# Charge and grease on a cupin edge: sequence changes in an antibody Fv

## The chemical problem of the site

The target is a cupin domain-containing protein from Pseudomonadota, a member of a family known for its small β-barrel fold. The binder is an antibody Fv. The complexes described here, and the effect on binding attributed to each sequence change, are computed by structure prediction; nothing has been measured.

Target sequence: MPIKLEITIPPHTALPWHQHPVPNTAYVVSGELTVEDRLSGKSLKVSAGQAFAESVNASHRGVTGDKEAVVIVTYSGVEEIPLSIPDKGEKAEFEHIK

Starting antibody, heavy then light chain: VH: QVQLVQSGAEVKKPGSSVKVSCKASGGTLRISVVSWVRQAPGQGLEWMGWIVPILGMANYAQKFQGRVIITADESSNTAYMELNSLKSEDTAVYYCAKPSRNPDDDTISLPGLALEIWGQGTMVTVSS VL: DIVLTQTPLSLPVSLGDQASISCRSSQSLLASNGNNYLHWYLQKPGQSPKLLIYKASNRASGVPDRFSGSGSGTDFTLKISRVEAEDLGVYFCSQDAYSFTHTFGAGTKLELK

Folding the sequences together gives this model.
Amino acid sequence: MPIKLEITIPPHTALPWHQHPVPNTAYVVSGELTVEDRLSGKSLKVSAGQAFAESVNASHRGVTGDKEAVVIVTYSGVEEIPLSIPDKGEKAEFEHIK
Amino acid sequence: QVQLVQSGAEVKKPGSSVKVSCKASGGTLRISVVSWVRQAPGQGLEWMGWIVPILGMANYAQKFQGRVIITADESSNTAYMELNSLKSEDTAVYYCAKPSRNPDDDTISLPGLALEIWGQGTMVTVSS
Amino acid sequence: DIVLTQTPLSLPVSLGDQASISCRSSQSLLASNGNNYLHWYLQKPGQSPKLLIYKASNRASGVPDRFSGSGSGTDFTLKISRVEAEDLGVYFCSQDAYSFTHTFGAGTKLELK
Repeated sequence: MPIKLEITIPPHTALPWHQHPVPNTAYVVSGELTVEDRLSGKSLKVSAGQAFAESVNASHRGVTGDKEAVVIVTYSGVEEIPLSIPDKGEKAEFEHIK
Repeated sequence: QVQLVQSGAEVKKPGSSVKVSCKASGGTLRISVVSWVRQAPGQGLEWMGWIVPILGMANYAQKFQGRVIITADESSNTAYMELNSLKSEDTAVYYCAKPSRNPDDDTISLPGLALEIWGQGTMVTVSS
Repeated sequence: DIVLTQTPLSLPVSLGDQASISCRSSQSLLASNGNNYLHWYLQKPGQSPKLLIYKASNRASGVPDRFSGSGSGTDFTLKISRVEAEDLGVYFCSQDAYSFTHTFGAGTKLELK
């Protein structure tokens, strides 16, 4: 069975910079999530009702603005491989932003 | 039937560190959220932080930020809580706890998970 | 920070009494998905806490139906319809609705008169 993460992200919150060794699909249930790519510095806004696929082995993070976001992520993982790898030297923890 | 078994009691001096282990049996910690909660003698419960091992993500209570490190070792099915720069106020029983997993719902929810499964607790005494 | 205020802090009872314990939150615990992220635990002397009620009103597995939870938003109540000796101990409410953190109330000690 695929592993599902349902995460409610508070307003003004950045998830840790991370990357995935396996494919996943994310769906925004409510609110809005800005997905930032670390290397390029580009971002993509994803609104409620939209889905996106995260690139394998590309460092990124999700960021909320004024509203909370509810996101469901489905992982197609294998048992011995981590589904998410925090960037080297980064805290693997949520960060409040302005 | 998941069980959490913690390491034994410890006596520590101020300024030192302690690392408490929490080993799971009857199920994997990999797909869990594992929280650490402490209770000073005669006092209430105080949440310290959690880890989601499969995601490598942890979150800490602001009070403990910078002093606590929560980790997990998937190969040994064990979570750890390390508390640094110990003070006498850190004398407490330390618990690990996790939600139960619904076999029909393979979802990790953050937040919203009540702590159904508790370890037996580890007494840490900090005295000069 | 969210504060959970439990009342009373001590509740003396006789066996067979109905007991009622209140938990009030400084902020609403009702999430956008309609759930109230308020949970109740019982800690008996010398034991780890035991989950009784999750998401305000749902009994955990193995919890007798004499325990019931109610409330929404900021005001929550745990009721015990007939107190038995095994129900004595300290009751804690907790929340995990905000900032990916958990908060506990100070506890209510249910004890014999």

Numbering is sequential along each chain and follows no antibody scheme. The prefixes H: and L: mark heavy- and light-chain residues; residues without a prefix belong to the target.

The site is built around the target strand from Ile3 to Ile9, where greasy residues (Ile3, Leu5, Ile7, Ile9) alternate with polar or charged ones (Lys4, Glu6, Thr8). Leu83 and Phe94 add further nonpolar surface, while Glu68, Glu79, Lys91 and Glu93 add charge. A binder must therefore cover hydrophobic patches without stranding the charges between them. In the starting model, CDR-H3 runs along the strand: H:Asp106, H:Ile108 and H:Leu110 form backbone hydrogen bonds with it. CDR-H2 covers Leu5, Leu83 and Phe94, and L:Phe100 lies over Ile7, Ile9 and Pro10.

## CDR-L3 beside Glu68

The binder is changed by L:A97K, in CDR-L3. What follows for binding is a predicted enhancement, and the variant becomes the current lead. L:Ala97 has no steady contact with the target, whereas L:Lys97 forms a salt bridge with Glu68. The likely reason is charge: a positive side chain now answers an acid that alanine cannot reach. Small rearrangements elsewhere, including new contacts from L:Tyr98 to Thr8 and Ile9, may also contribute.

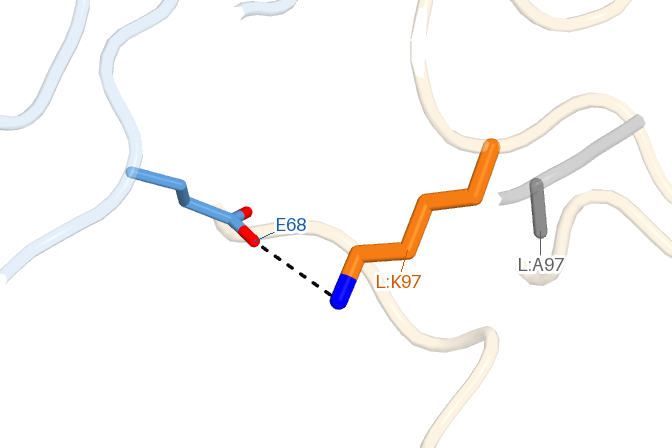
Close-up of L:A97K, with the old side chain in gray, the new one in orange and the target's Glu68 in blue. The close-ups each come from a single predicted structure, whose polar contacts are dashed; only those that persist from model to model count as bonds in the text.

## CDR-H3 along the target strand

H:L110R, in CDR-H3, renders the binder neither more nor less potent at binding the target, according to the prediction. The current lead stands. H:Leu110 rests on Leu5, and its backbone hydrogen-bonds with Glu6. H:Arg110 replaces these contacts with a salt bridge to Glu6 and a hydrogen bond to Thr8. The new polar contacts perhaps offset the lost hydrophobic one, leaving no net gain.

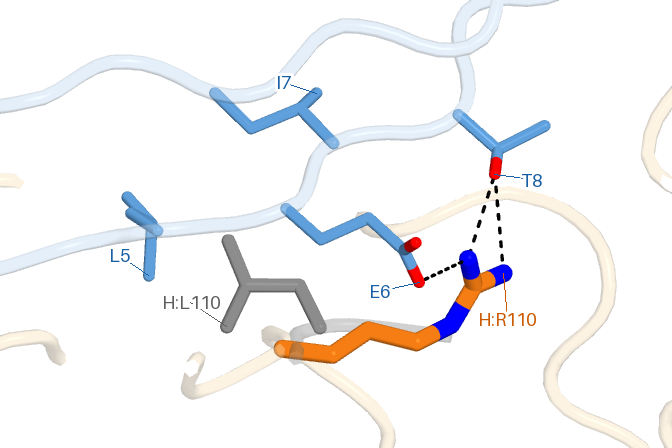
Close-up of H:L110R, with the target's Leu5, Glu6, Ile7 and Thr8.

The H:L110Y variant of this binder is predicted to be a weaker binder than the current lead, which is retained. The leucine's contacts with Leu5 and Glu6 are given up, and the tyrosine finds no well-defined position in the model. One inference is that the large aromatic ring does not settle here and, unlike arginine, brings no positive charge to pair with Glu6.

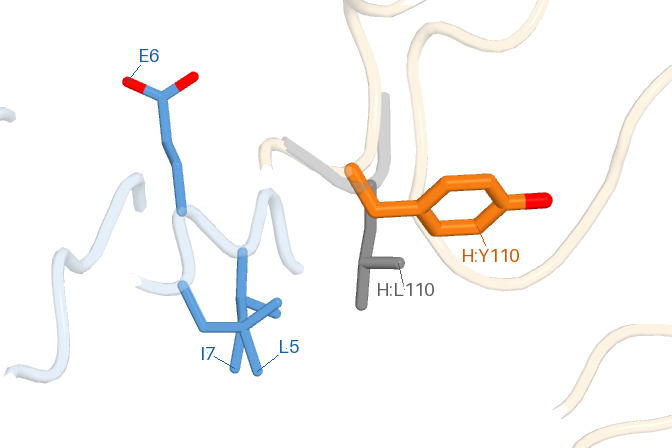
Close-up of H:L110Y, with the target's Leu5, Glu6 and Ile7.

Bearing the H:S109K substitution, one residue earlier in CDR-H3, the binder is predicted to bind the target with unchanged strength. The edit is not carried forward. H:Ser109 hydrogen-bonds to Glu6; H:Lys109 lies against the same glutamate, but no salt bridge is modelled. The positive charge probably brings little because it is not seen to pair with the acid.

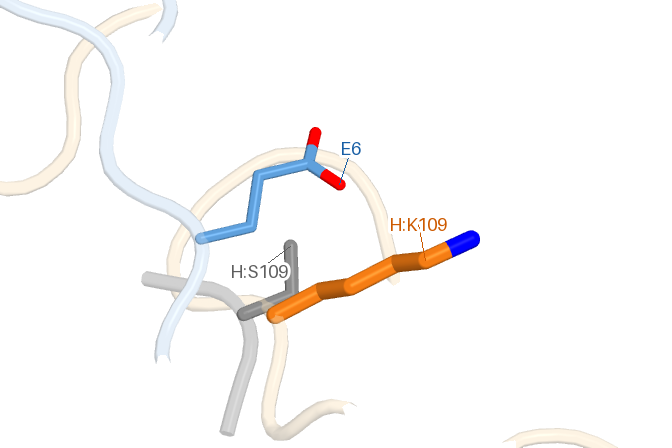
Close-up of H:S109K, with the target's Glu6.

H:S109R vs. the current lead, in predicted binding: advantage to the variant, which becomes the new lead. In place of the serine's hydrogen bond, H:Arg109 both packs against Glu6 and forms a salt bridge with it. That ion pair is the plausible source of the gain, since the lysine variant lacks it. Both variants lose the backbone hydrogen bond between H:Asp106 and Lys4, so that loss does not separate them.

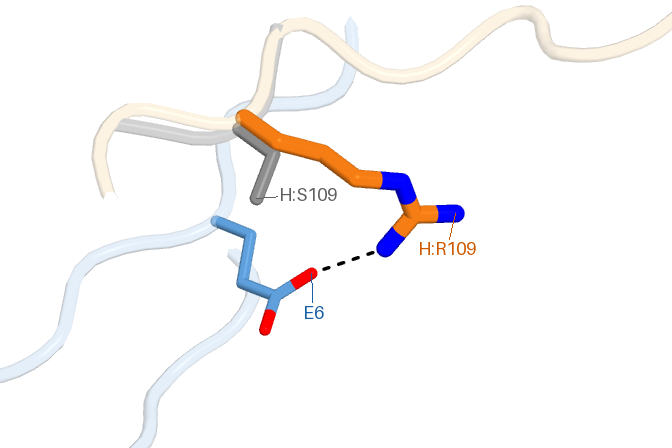
Close-up of H:S109R, with the target's Glu6.

The binder is changed by H:P111A, near the end of the same stretch of CDR-H3. What follows for binding is a predicted enhancement, and the edit is kept in the current lead. H:Pro111 packs on Thr8, while the smaller H:Ala111 makes only slight contact with it. The contacts therefore do not explain the improvement. Alanine constrains the backbone less than proline does, which may let the loop fit better, but this remains a conjecture.

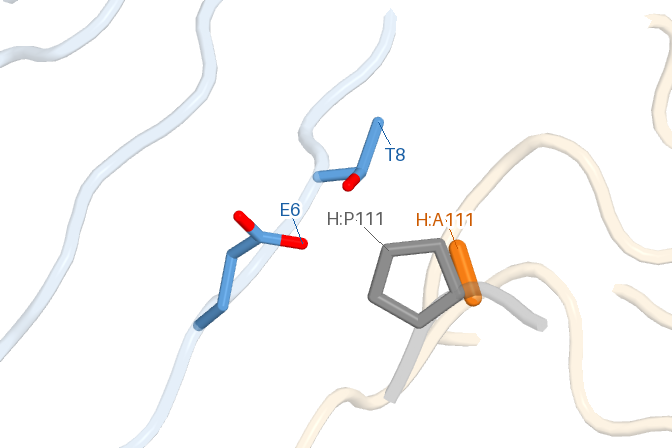
Close-up of H:P111A, with the target's Glu6 and Thr8.

## CDR-H1 at the periphery

H:R30L, in CDR-H1, renders the binder neither more nor less potent at binding the target, as far as the prediction can tell. The current lead is unchanged. In that lead, H:Arg30 no longer holds the hydrogen bonds to the backbone of Val78 and Glu79 seen in the starting model, and H:Leu30 makes no steady contact either. A side chain that touches nothing consistently can presumably be exchanged at little cost.

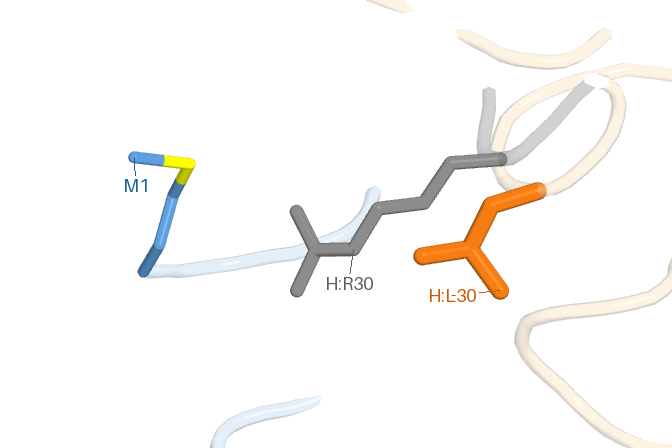
Close-up of H:R30L, with the target's Met1.

## The core of CDR-H3

The variant carrying H:I108L and H:R109N together is predicted to be a far weaker binder than the current lead, which stands. H:Leu108 keeps the contacts of H:Ile108: backbone hydrogen bonds with Lys4 and Glu6, and packing on Leu5. H:Asn109 still lies against Glu6 but loses the salt bridge made by H:Arg109. The missing ion pair is a reasonable suspect, asparagine being uncharged, yet the two edits are not separated and the size of the drop is not fully accounted for.

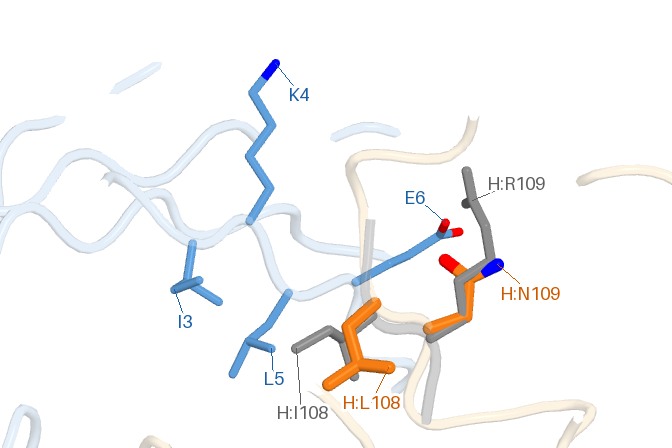
Close-up of H:I108L and H:R109N, with the target's Ile3, Lys4, Leu5 and Glu6.

## CDR-H3 and CDR-L3 changed together

Bearing the H:T107D and L:Y98R substitutions, the binder is predicted to bind the target much less strongly. Neither edit is retained. H:Thr107 packs on Lys4, Leu5 and Glu6; H:Asp107 keeps only Lys4, now through a salt bridge as well. L:Tyr98 touches Thr8, Ile9, Pro10 and Glu68, with a hydrogen bond to the last; L:Arg98 keeps Thr8 and Pro10 and forms a salt bridge with Glu68. Each new charge finds an opposite partner, so the contacts do not explain so large a loss, nor show which edit causes it.

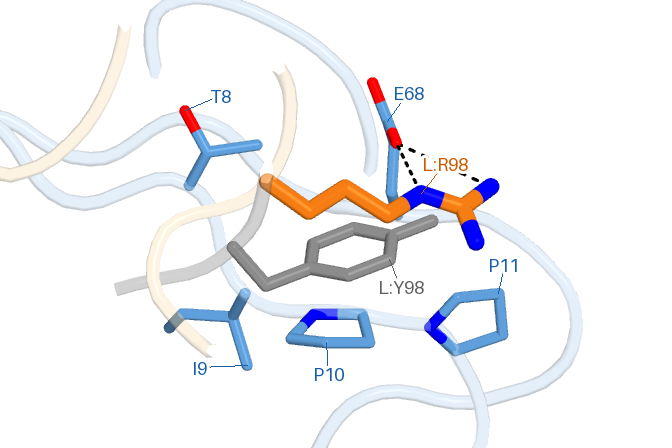
Close-up of L:Y98R, with the target's Thr8, Ile9, Pro10, Pro11 and Glu68.

## CDR-H2 and CDR-L1

H:I54V with L:A31H vs. the current lead, in predicted binding: advantage to the variant, and both edits enter the new lead. In CDR-H2, H:Val54 keeps the packing on Ile3 that H:Ile54 has. In CDR-L1, L:Ala31 has no steady contact, whereas L:His31 hydrogen-bonds to Thr8 and packs on Thr8 and Val70. Histidine's larger, polar ring may account for the gain, because the new direct contacts lie on its side, but the pair is not separated.

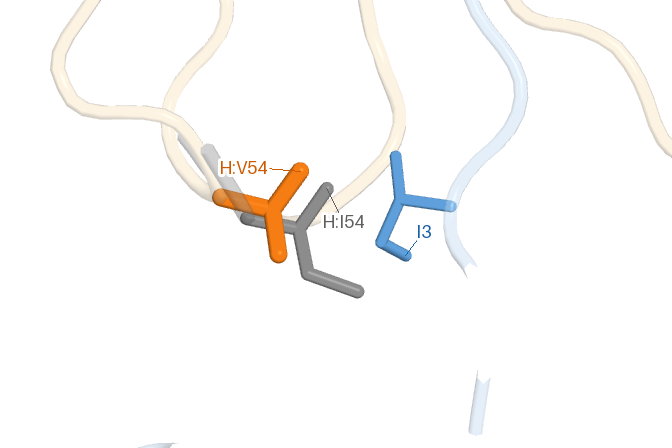
Close-up of H:I54V, with the target's Ile3.

## CDR-L3 over the hydrophobic end of the strand

The binder is changed by L:Y98D. What follows for binding is no net effect in the prediction, and the current lead stands. L:Tyr98 packs on Thr8, Ile9, Pro10 and Glu68 and hydrogen-bonds to Glu68. L:Asp98 retains only Thr8 and Pro10. A smaller, negatively charged side chain near an acid might be expected to cost something; the contacts do not show why it does not.

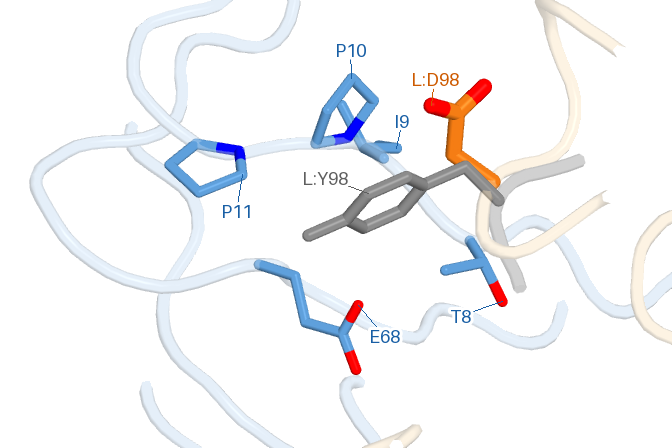
Close-up of L:Y98D, with the target's Thr8, Ile9, Pro10, Pro11 and Glu68.

L:F100S, also in CDR-L3, renders the binder neither more nor less potent at binding the target in the computed comparison. It is not adopted. L:Phe100 spreads over Ile7, Ile9, Pro10, Leu15 and Phe94, while L:Ser100 touches only Phe94. The neighboring L:Ser99 gains a contact with Phe94, and H:Tyr60 gains a backbone hydrogen bond with Ala92. These additions may partly compensate for the lost aromatic surface.

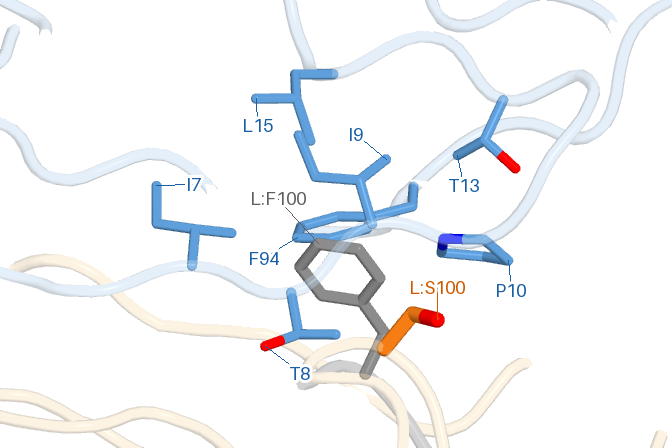
Close-up of L:F100S, with the target's Ile7, Thr8, Ile9, Pro10, Thr13, Leu15 and Phe94.

The L:F100M variant of this binder is predicted to be no different from the current lead in binding, and that lead is kept. L:Met100 holds on to Pro10 and Phe94 but gives up the phenylalanine's contacts with Ile7, Ile9 and Leu15. The same backbone hydrogen bond from H:Tyr60 to Ala92 appears. Methionine is flexible and nonpolar, so it plausibly preserves enough of the greasy contact, though the serine result suggests that even this is not strictly needed.

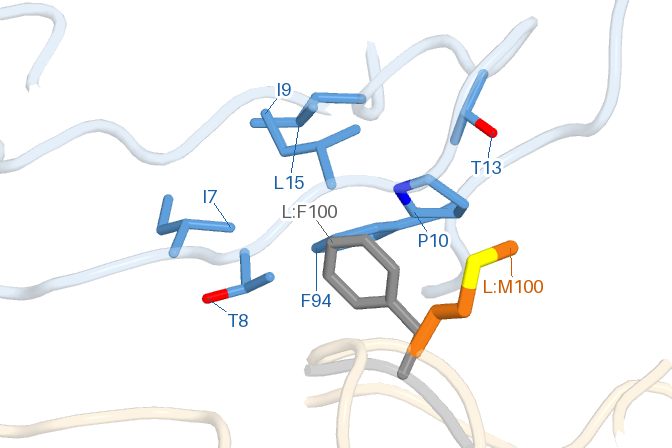
Close-up of L:F100M, with the target's Ile7, Thr8, Ile9, Pro10, Thr13, Leu15 and Phe94.

## CDR-H3 at Lys4

Bearing the H:T107P substitution, the binder is predicted to bind the target with unchanged strength. The current lead remains in place. H:Thr107 packs on Lys4, Leu5 and Glu6; H:Pro107 keeps Lys4 and Glu6 but not Leu5. The adjacent H:Asp106 also loses its salt bridge with Lys4. Proline's retained packing may cushion the change, but the contacts alone would suggest a small loss that the prediction does not show.

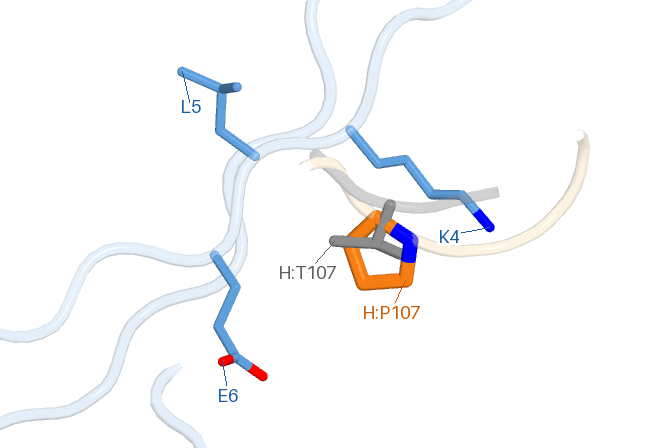
Close-up of H:T107P, with the target's Lys4, Leu5 and Glu6.

## CDR-H2 near Phe94

H:A58T with H:R101K vs. the current lead, in predicted binding: a tie, so neither edit is carried forward. H:Ala58, in CDR-H2, only grazes Ala92, and so does H:Thr58. H:Arg101, in CDR-H3, has no steady contact before or after becoming lysine, which also keeps its positive charge. With so little changed at the interface, a neutral result is unsurprising.

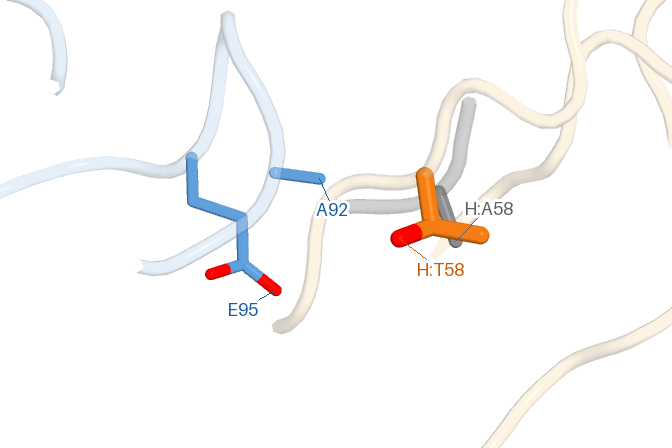
Close-up of H:A58T, with the target's Ala92 and Glu95.

The binder is changed by H:N59S, in CDR-H2. What follows for binding is no net effect, again as predicted, and the current lead stands. H:Asn59 lies at the margin of Ala92, Glu93 and Phe94; the shorter H:Ser59 retains only a light touch on Ala92. The original contacts are so slight that trimming them probably matters little.

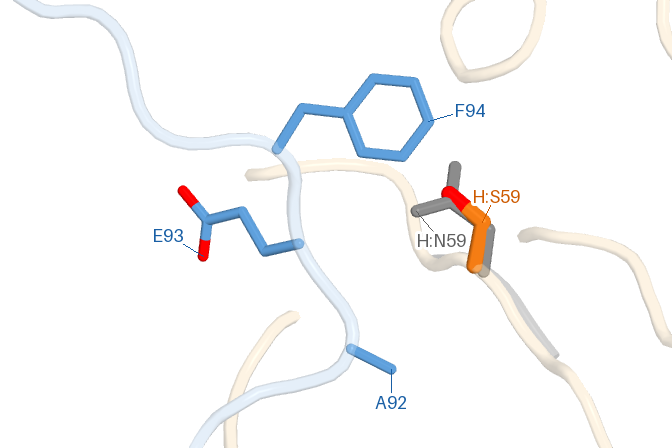
Close-up of H:N59S, with the target's Ala92, Glu93 and Phe94.

## The final design

The overall best design is the lead that carries L:A97K, H:S109R, H:P111A, H:I54V and L:A31H. Its predicted binding is far better than that of the starting antibody, although confidence in the modelled interface is only moderate.

Final antibody, heavy then light chain: VH: QVQLVQSGAEVKKPGSSVKVSCKASGGTLRISVVSWVRQAPGQGLEWMGWIVPVLGMANYAQKFQGRVIITADESSNTAYMELNSLKSEDTAVYYCAKPSRNPDDDTIRLAGLALEIWGQGTMVTVSS VL: DIVLTQTPLSLPVSLGDQASISCRSSQSLLHSNGNNYLHWYLQKPGQSPKLLIYKASNRASGVPDRFSGSGSGTDFTLKISRVEAEDLGVYFCSQDKYSFTHTFGAGTKLELK

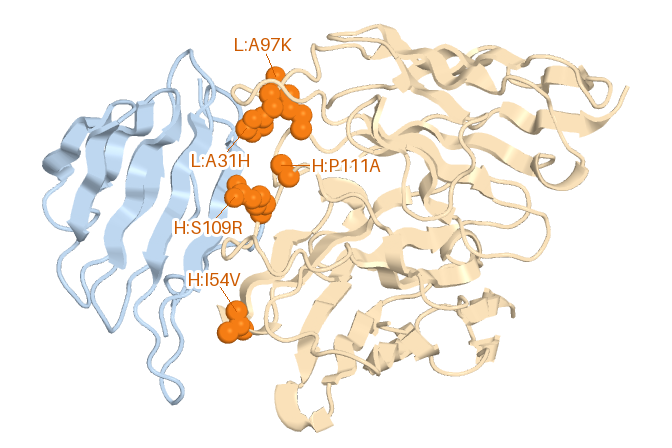
The whole final complex, with the target in pale blue, the binder in pale orange and the side chains that differ from the start as orange spheres.

## What this target wants from a binder

The predictions favor a CDR-H3 that lies along the Ile3–Ile9 strand and answers its charges. At H:109, facing Glu6, they favor arginine over serine or lysine; asparagine appears only in a pair that fares far worse. At H:110, leucine on Leu5 and arginine paired with Glu6 are equally acceptable, whereas tyrosine is best avoided. At H:111, small alanine is preferred to proline, for reasons the contacts leave open.

On the light chain, a lysine at L:97 is favored as a partner for Glu68. Histidine at L:31, reaching Thr8 and Val70, is promising, but its benefit is known only together with valine at H:54.

Other positions look permissive. L:98 accepts aspartate and L:100 accepts serine or methionine, despite the contacts lost; H:107 accepts proline; H:30 and H:59 tolerate change at the margin, as do H:58 and H:101 when altered together. The predictions advise against combining H:T107D with L:Y98R, or H:I108L with H:R109N, without assigning blame within either pair. The broader lesson is that a new salt bridge helps at some positions here and not at others, so matching charges is a useful starting point, not a guarantee.